# Nanobody variants against a DUF7793 domain-containing protein

The target was a DUF7793 domain-containing protein from Catalimonadaceae.

Target sequence: MNDLRLENDTVAFELKDGILYGRYKVEEVSLEIAKTATAFRHQLTGGQPTPAIADISAVKKIPKEAREFFSSGQAGEDLTALAVVISNPVTRTIGNFFLKFHAPKYPFQLFGNVQDATNWIKKIS

Starting nanobody, numbered sequentially along the chain: QLQLVESGGGLVQAGGSMRLSCAASRNIDLYIVGWHRQAPGKQRELVAKILATLTEYADSVKGRFTISRDNTKNTVYLQMNSLKVEDTAVYYCAAKYGPRKPDYWGQGTQVTVSS

Here is the predicted structure of the unmutated complex.
Amino acid sequence: MNDLRLENDTVAFELKDGILYGRYKVEEVSLEIAKTATAFRHQLTGGQPTPAIADISAVKKIPKEAREFFSSGQAGEDLTALAVVISNPVTRTIGNFFLKFHAPKYPFQLFGNVQDATNWIKKIS
Amino acid sequence: QLQLVESGGGLVQAGGSMRLSCAASRNIDLYIVGWHRQAPGKQRELVAKILATLTEYADSVKGRFTISRDNTKNTVYLQMNSLKVEDTAVYYCAAKYGPRKPDYWGQGTQVTVSS
Repeated sequence: MNDLRLENDTVAFELKDGILYGRYKVEEVSLEIAKTATAFRHQLTGGQPTPAIADISAVKKIPKEAREFFSSGQAGEDLTALAVVISNPVTRTIGNFFLKFHAPKYPFQLFGNVQDATNWIKKIS
Repeated sequence: QLQLVESGGGLVQAGGSMRLSCAASRNIDLYIVGWHRQAPGKQRELVAKILATLTEYADSVKGRFTISRDNTKNTVYLQMNSLKVEDTAVYYCAAKYGPRKPDYWGQGTQVTVSS
């Protein structure tokens, strides 16, 4: 397992220049996939407060149990900011996830591309 | 606190098989879980570890040992096949949440492989 990158068939995460870059490679983010992504993040950054960029452009569905997990204290542990990247039109299911997302304890914003998300992270740091 | 309890160790003949279990007191889905072993007079060494679907093995056990997990039981297994006398050791389960977090260890289970 690499200290800077973790990847399986469903998600890929990389720690670069103090920012965690994540990408979901699946159309549906099940609870198991949400836990895998969170575990990969904790392994790469655990104990070090770190901002993250999550590219969910491939994602069309996030079931209720996964949405609830993402709102949990464990899923948000040691996050200082979260930028979510959606480069394609947002489906109603994904839009409903954002409408139901609780106000996190950290800055949270949506972007159309990774570069804008990265620039935002660097600005608020 | 996370508690880990190993079981399944004992005496087995060379060439035989054995399965170790590591039962966790609570959910371990977000943890790296690993098996380590310490033979008499030797340093403790990593045998295998698992994080979600990712596995890693020591060269000395590749192809013979398999680590797996059952998240419904909060349990991680080590299936040991084609056992050799040099596999004789105390086997420890360990769980790690992140690089800056404390590790949790079980008390160990003895595996003895007789010729």

All structures and binding effects here, however plausible, were computed rather than measured.

## 1. Asp29Lys

Once Asp29Lys was introduced, the nanobody became a far weaker predicted binder. In the parent sequence, Asp29 of CDR1 lay against target Lys35 and formed a salt bridge with it. The variant could not be placed reliably on the target, probably because reversing the charge turned that attraction into repulsion.

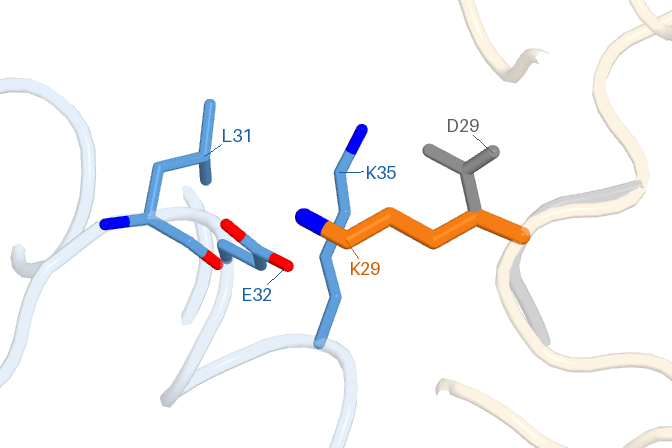
Asp29Lys is overlaid on the parent pose near target Leu31, Glu32 and Lys35, with the old side chain gray, the new one orange and the target residues blue. These views use one predicted model apiece and draw its polar contacts as dashes; the text follows the consensus of the predictions, so the two can differ.

## 2. Glu56Arg

Under Glu56Arg, predicted affinity moved sharply downward. Glu56 in CDR2 had touched target Met1 and hydrogen-bonded to its backbone, whereas the variant had no dependable pose. Arginine is longer and cannot accept a hydrogen bond as a carboxylate does, which may explain the loss.

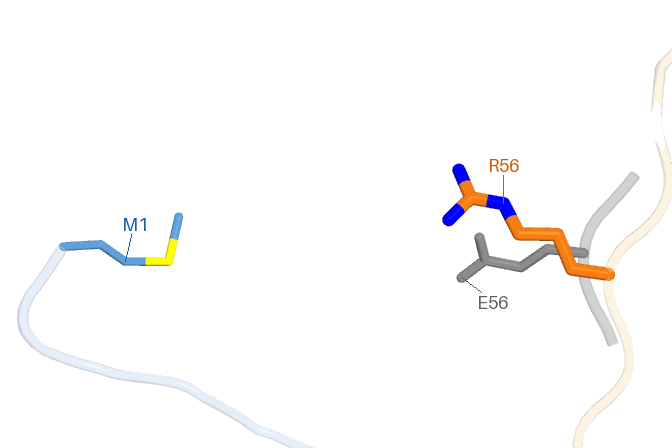
Glu56Arg is shown beside target Met1.

## 3. Asp29Trp

In the presence of Asp29Trp, modelled binding appeared greatly diminished. No convincing complex emerged. Tryptophan offers a broad surface but no charge to pair with target Lys35, so bulk seemed a poor substitute for the aspartate's salt bridge.

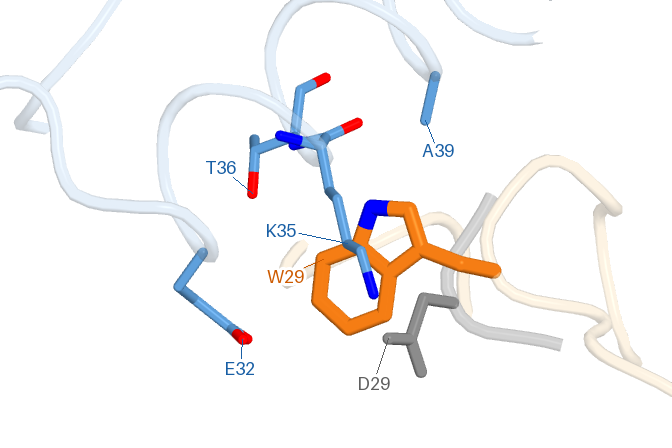
Asp29Trp is shown with target Glu32, Lys35, Thr36 and Ala39.

## 4. Leu30Ile

The prediction for Leu30Ile suggested much poorer binding. Leu30 in CDR1 had nestled among target Lys35, Thr38, Ala39, Phe69 and Gln74, and the variant's placement was uncertain. Isoleucine is similarly hydrophobic but branches closer to the backbone, so side-chain shape probably mattered against this helical surface.

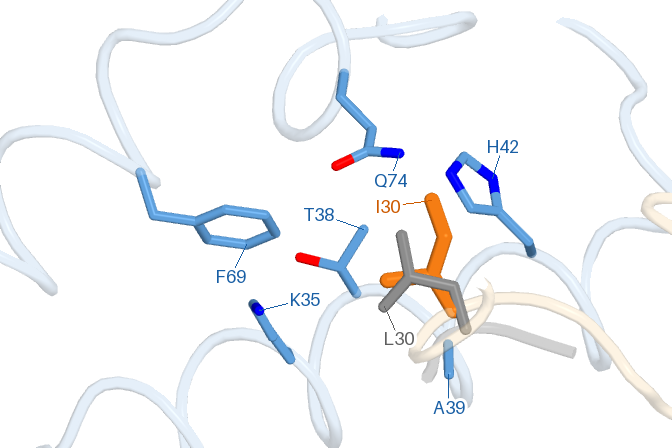
Leu30Ile is shown among target Lys35, Thr38, Ala39, His42, Phe69 and Gln74.

## 5. Ile32Thr

When Ile32Thr was made, the nanobody was predicted to bind far better. Ile32 in CDR1 had rested against target Met1 and Gln43, while threonine hydrogen-bonded to Gln43. Binder Leu51 also reached target Ala39, and binder Pro99 reached Leu44 and Thr45, although binder Glu56 stopped packing against Met1. The gain could have come from the hydroxyl pairing with the glutamine amide, from the altered packing around it, or from both. This variant became the parent sequence.

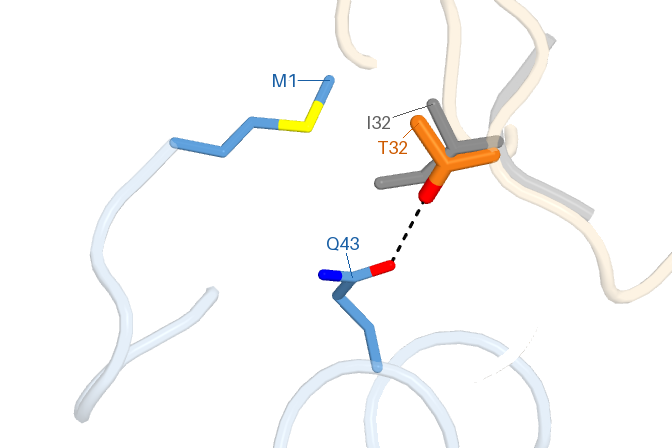
Ile32Thr is shown with target Met1 and Gln43.

## 6. Lys101Arg

Once Lys101Arg was introduced, the nanobody became a tighter predicted binder. Both side chains at this CDR3 position lay along target Gly46 and Gly47 and formed salt bridges with Glu77 and Asp78. Elsewhere, binder Leu30 gained contact with target His42. Arginine's broad charged group may have suited the acidic pair in this setting, though the unchanged partners left the cause open. The mutation was carried forward.

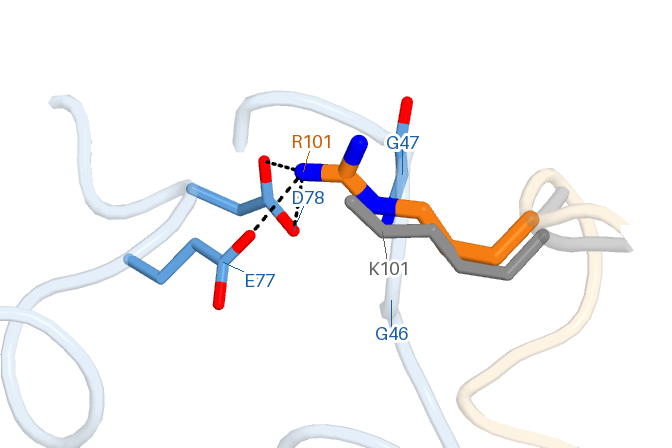
Lys101Arg is shown with target Gly46, Gly47, Glu77 and Asp78.

## 7. Gly98Gln

Under Gly98Gln, computed affinity fell. Gly98 in CDR3 had only grazed target His42, Gln43 and Gly46, while glutamine packed against His42 and Gly46 and hydrogen-bonded to Asp78. Binder Pro99 and Arg100 gained packing too, but binder Tyr97 lost its hydrogen bond to target His42, and binder Leu30 and Leu51 parted from His42 and Ala39, respectively. Making room for a side chain apparently cost more than it returned.

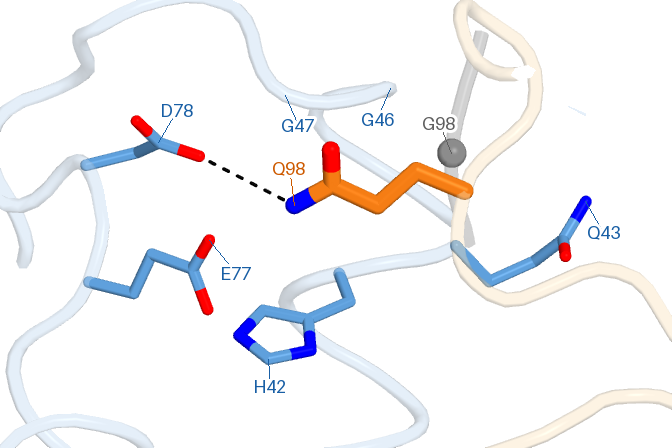
Gly98Gln is shown near target His42, Gln43, Gly46 and Asp78.

## 8. Leu30Asp

With Leu30Asp present, predicted binding appeared much reduced. Aspartate touched target Ala39 and His42 and hydrogen-bonded to the histidine, but gave up leucine's contacts with Lys35, Thr38, Phe69 and Gln74. CDR3 also lost hydrogen bonds to target Glu77 and Gly46. A short, charged side chain was probably ill suited to a site that had held a nonpolar one.

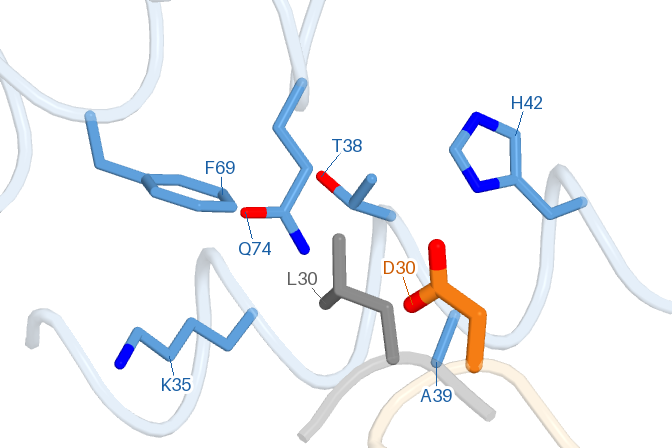
Leu30Asp is shown among target Lys35, Thr38, Ala39, His42, Phe69 and Gln74.

## 9. Asp29Thr/Leu54Val/Tyr97Asn

Modelling Asp29Thr/Leu54Val/Tyr97Asn suggested far poorer binding. In the parent sequence, Asp29 paired with target Lys35, Leu54 in CDR2 leaned on target Phe40, and Tyr97 in CDR3 hydrogen-bonded to target His42 and Glu77. The variant gave no trustworthy pose. Removing the acid fitted the earlier results at position 29, but with all three loops altered, no single mutation could be blamed.

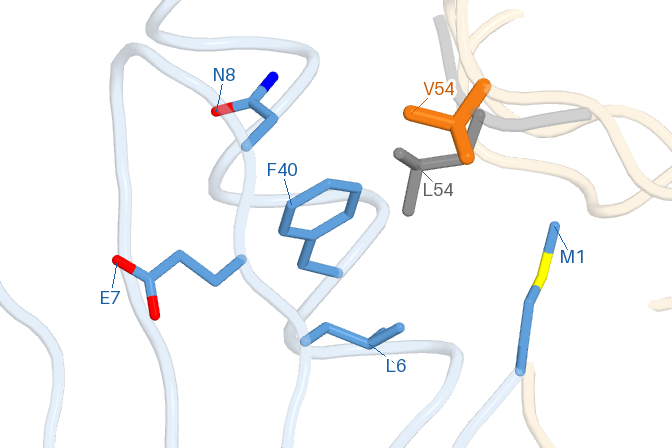
Leu54Val is overlaid on the parent pose near target Met1, Leu6, Glu7, Asn8 and Phe40.

## 10. Leu30Phe

When Leu30Phe was made, the nanobody was expected to bind far worse. Leucine had fitted among target Lys35, Thr38, Ala39, His42, Phe69 and Gln74, whereas the variant found no well-defined position on the target. As with isoleucine, hydrophobic character alone seemed insufficient to replace leucine.

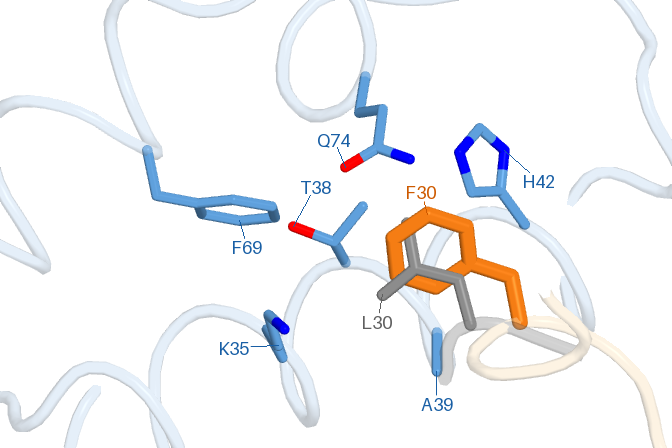
Leu30Phe is shown among target Lys35, Thr38, Ala39, His42, Phe69 and Gln74.

## 11. Asp29Ile/Leu51Tyr/Leu54Ile

Once Asp29Ile/Leu51Tyr/Leu54Ile was introduced, the nanobody became a much weaker binder in the prediction. Binder Asp29 had supplied the salt bridge to target Lys35. In CDR2, Leu51 had sat among target Met1, Ala39, Phe40 and Gln43, with binder Leu54 also against Phe40. Loss of the charge or crowding by the tyrosine could have contributed, but the variant had no reliable pose and the effects could not be separated.

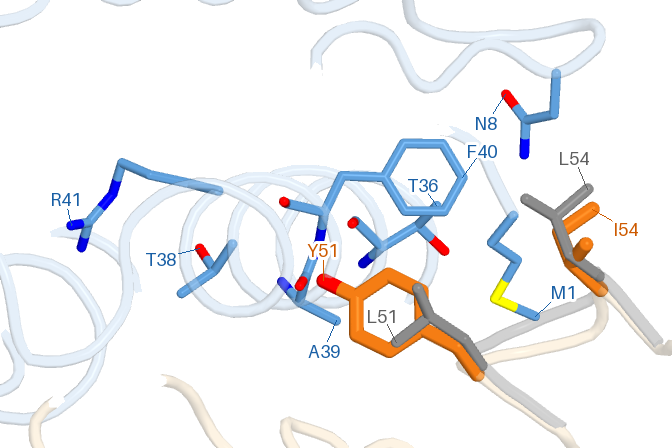
Leu51Tyr/Leu54Ile is overlaid on the parent pose near target Met1, Asn8, Thr36, Ala39 and Phe40.

## 12. Gly98Leu

Under Gly98Leu, predicted affinity dropped steeply. Leucine pressed against target His42, which glycine had only brushed, and binder Arg100 gained salt bridges to target Glu77 and Asp78. However, binder Leu30, Leu51 and Pro99 lost contact with target His42, Ala39 and Leu44, respectively. Together with the glutamine variant, this suggested that a sizeable side chain here, polar or not, disturbed the surrounding fit.

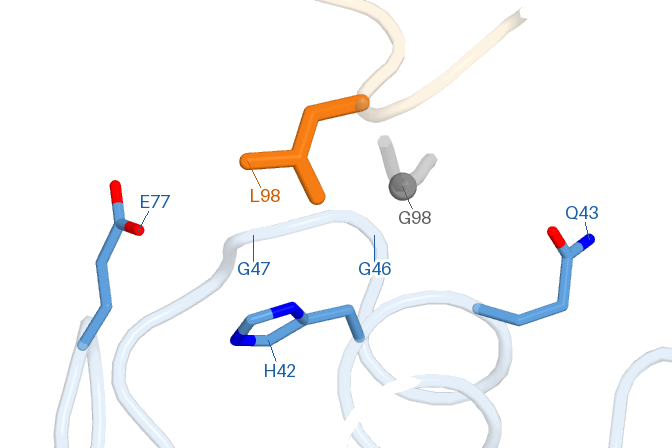
Gly98Leu is shown near target His42, Gln43, Gly46, Gly47 and Glu77.

## 13. Pro99Arg

In the presence of Pro99Arg, computed binding appeared greatly diminished. Pro99 in CDR3 had covered target Leu44, Thr45 and Gly46. Arginine still touched Gly46 and hydrogen-bonded to the Leu44 backbone, but the backbone hydrogen bond between binder Arg100 and target Gly46 disappeared. Binder Leu30 also lost target His42 and Phe69. Proline's rigid ring may have held the loop in a shape that matched the target.

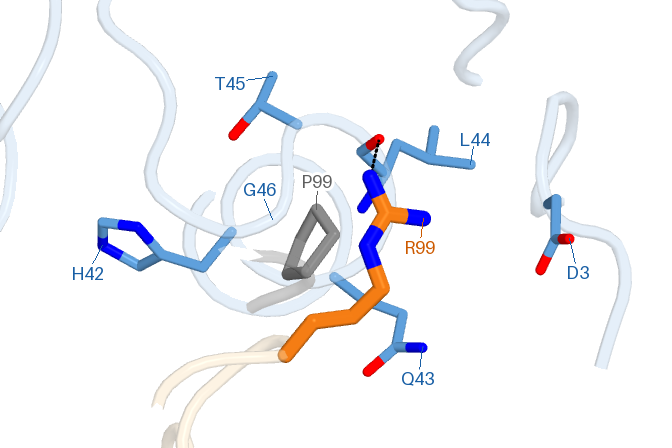
Pro99Arg is shown with target His42, Gln43, Leu44, Thr45 and Gly46.

## 14. Tyr97Asn

The calculation for Tyr97Asn suggested poorer binding. Asparagine kept tyrosine's packing and hydrogen bond with target His42 but not its hydrogen bond to Glu77, and binder Leu30 lost contact with His42. The new side chain was probably too short to reach both target residues.

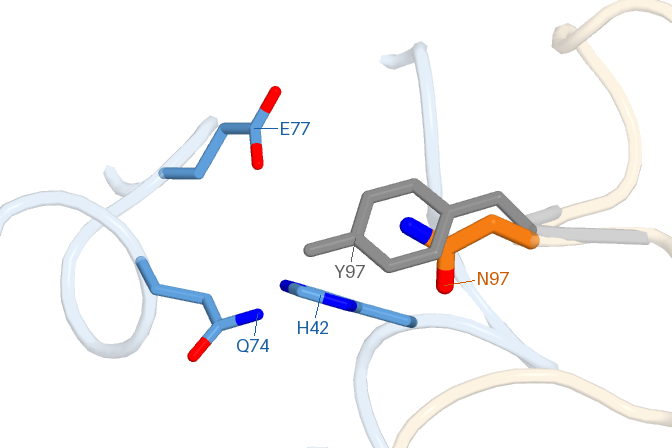
Tyr97Asn is shown with target His42, Gln74 and Glu77.

## 15. Leu30Phe/Thr53Asp/Tyr97Leu

When Leu30Phe/Thr53Asp/Tyr97Leu was made, the nanobody was predicted to bind worse. Binder Phe30 retained all of leucine's partners, and Asp53 in CDR2 kept threonine's hydrogen bond to target Asn8 while adding packing there. Binder Leu97 touched target His42 but lost the hydrogen bonds to His42 and Glu77. The decline was smaller than with Leu30Phe alone, so the ring could apparently be accommodated in some settings, although the contacts did not show why.

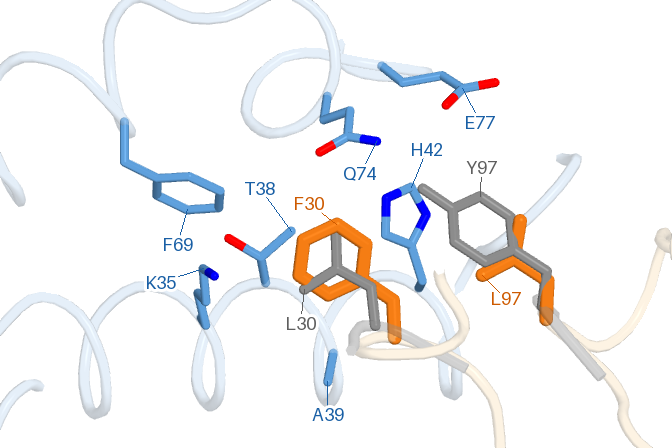
Leu30Phe/Tyr97Leu is shown with target Lys35, Ala39, His42, Phe69, Gln74 and Glu77.

## 16. Ala52Ile

Once Ala52Ile was introduced, the nanobody became a weaker predicted binder. Ala52 in CDR2 had touched only target Thr36, while isoleucine extended to Ala39 and Phe40 as well. Meanwhile, binder Leu51 lost Ala39 and binder Leu30 lost target His42 and Phe69. The larger residue seemed to gain its contacts at the expense of those leucines.

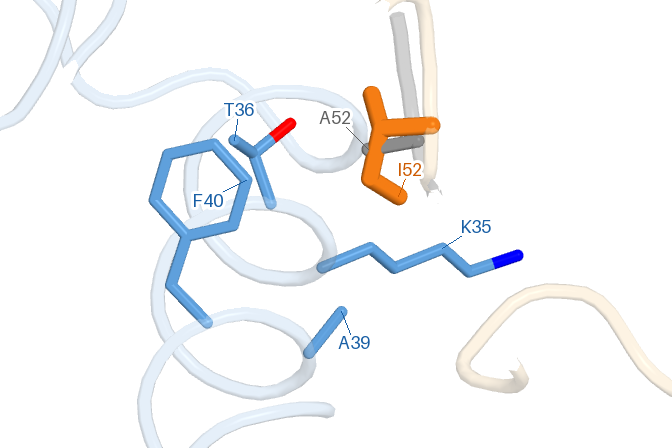
Ala52Ile is shown with target Lys35, Thr36, Ala39 and Phe40.

## 17. Thr53Asp/Thr55Ile/Tyr97Arg

Under Thr53Asp/Thr55Ile/Tyr97Arg, predicted affinity moved upward. Binder Asp53 again added packing to the hydrogen bond with target Asn8, while position 55 in CDR2 made no lasting contact before or after. Binder Arg97 stayed against target His42 and exchanged tyrosine's hydrogen bonds for a salt bridge with Glu77. A long, positive side chain plausibly suited this acidic loop, but none of these mutations was tested alone. All three entered the parent sequence.

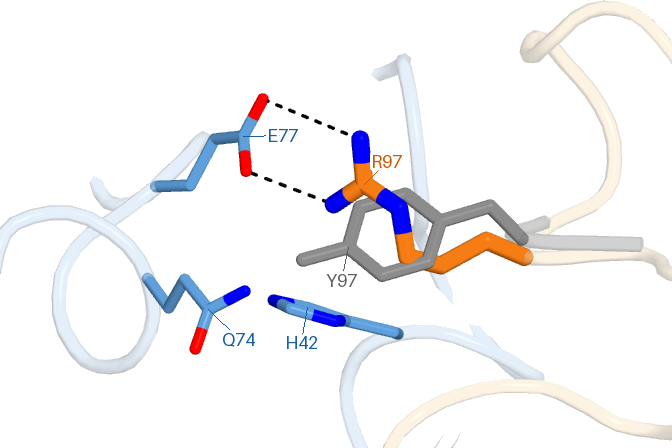
Tyr97Arg is shown with target His42, Gln74 and Glu77.

## 18. Glu56Ser/Lys96Ser/Arg101Asn

With Glu56Ser/Lys96Ser/Arg101Asn present, modelled binding appeared much weaker. None of the new residues held a steady contact. The hydrogen bond from binder Glu56 to target Met1 was gone, as were the salt bridges from binder Arg101 to target Glu77 and Asp78. Binder Pro99 also came away from target Leu44, Thr45 and Gly46. Lys96 in CDR3 had only skimmed target Gln43, making the other two mutations the likelier causes, though neither was isolated.

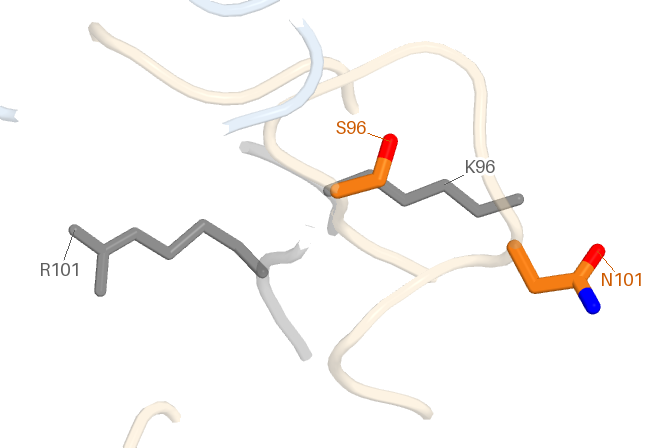
Lys96Ser/Arg101Asn is shown with the parent laid onto the variant's pose and no target residue near enough to draw.

## 19. Thr32Leu/Leu51Val/Arg101Lys

Modelling Thr32Leu/Leu51Val/Arg101Lys suggested roughly unchanged binding. Binder Leu32 replaced the hydrogen bond to target Gln43 with packing, binder Val51 kept only target Met1, and binder Lys101 preserved arginine's contacts. Binder Ala52 and Leu54 gained target Phe40 and Leu6, respectively, and the backbone of binder Lys96 bonded to Gln43, while binder Arg97 and Pro99 lost some packing. These shifts may have cancelled out, and the parent sequence was retained.

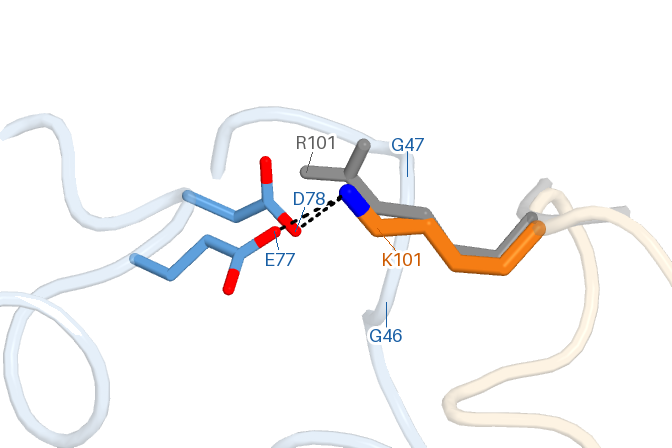
Arg101Lys is shown with target Gly46, Gly47, Glu77 and Asp78.

## Final design

The best design was variant 17, which carried Ile32Thr/Thr53Asp/Thr55Ile/Tyr97Arg/Lys101Arg. It was predicted to bind far better than the starting nanobody, with a confidently modelled interface.

Final sequence: QLQLVESGGGLVQAGGSMRLSCAASRNIDLYTVGWHRQAPGKQRELVAKILADLIEYADSVKGRFTISRDNTKNTVYLQMNSLKVEDTAVYYCAAKRGPRRPDYWGQGTQVTVSS

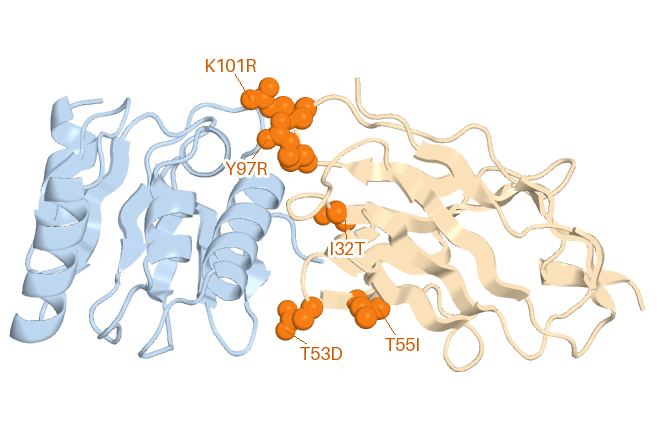
The final complex is shown with the target pale blue, the binder pale orange and the side chains that differ from the start as orange spheres.

## What this target wanted from a binder

Against the target's helices, the predictions favored an acid at binder position 29 to pair with Lys35, and leucine at 30 beside Ala39 and Phe69. Threonine at 32, facing target Gln43, gave the largest gain, although leucine was tolerated there alongside other mutations. In CDR2, the preferred arrangement placed nonpolar residues at 51 and 54 near target Phe40, a small one at 52, a hydrogen-bond partner for target Asn8 at 53, and glutamate at 56 for target Met1.

In CDR3, the predictions favored Gly98 and Pro99, with the Arg100 backbone bonded to target Gly46. The target's Glu77 and Asp78 were best met by a positive residue at 101, preferably arginine, and a long polar or positive side chain at 97.

The predictions disfavored reversing the charges at binder positions 29 and 56, replacing Leu30 or Pro99, and adding bulk at 52 or 98, where new local contacts came with losses elsewhere in the interface.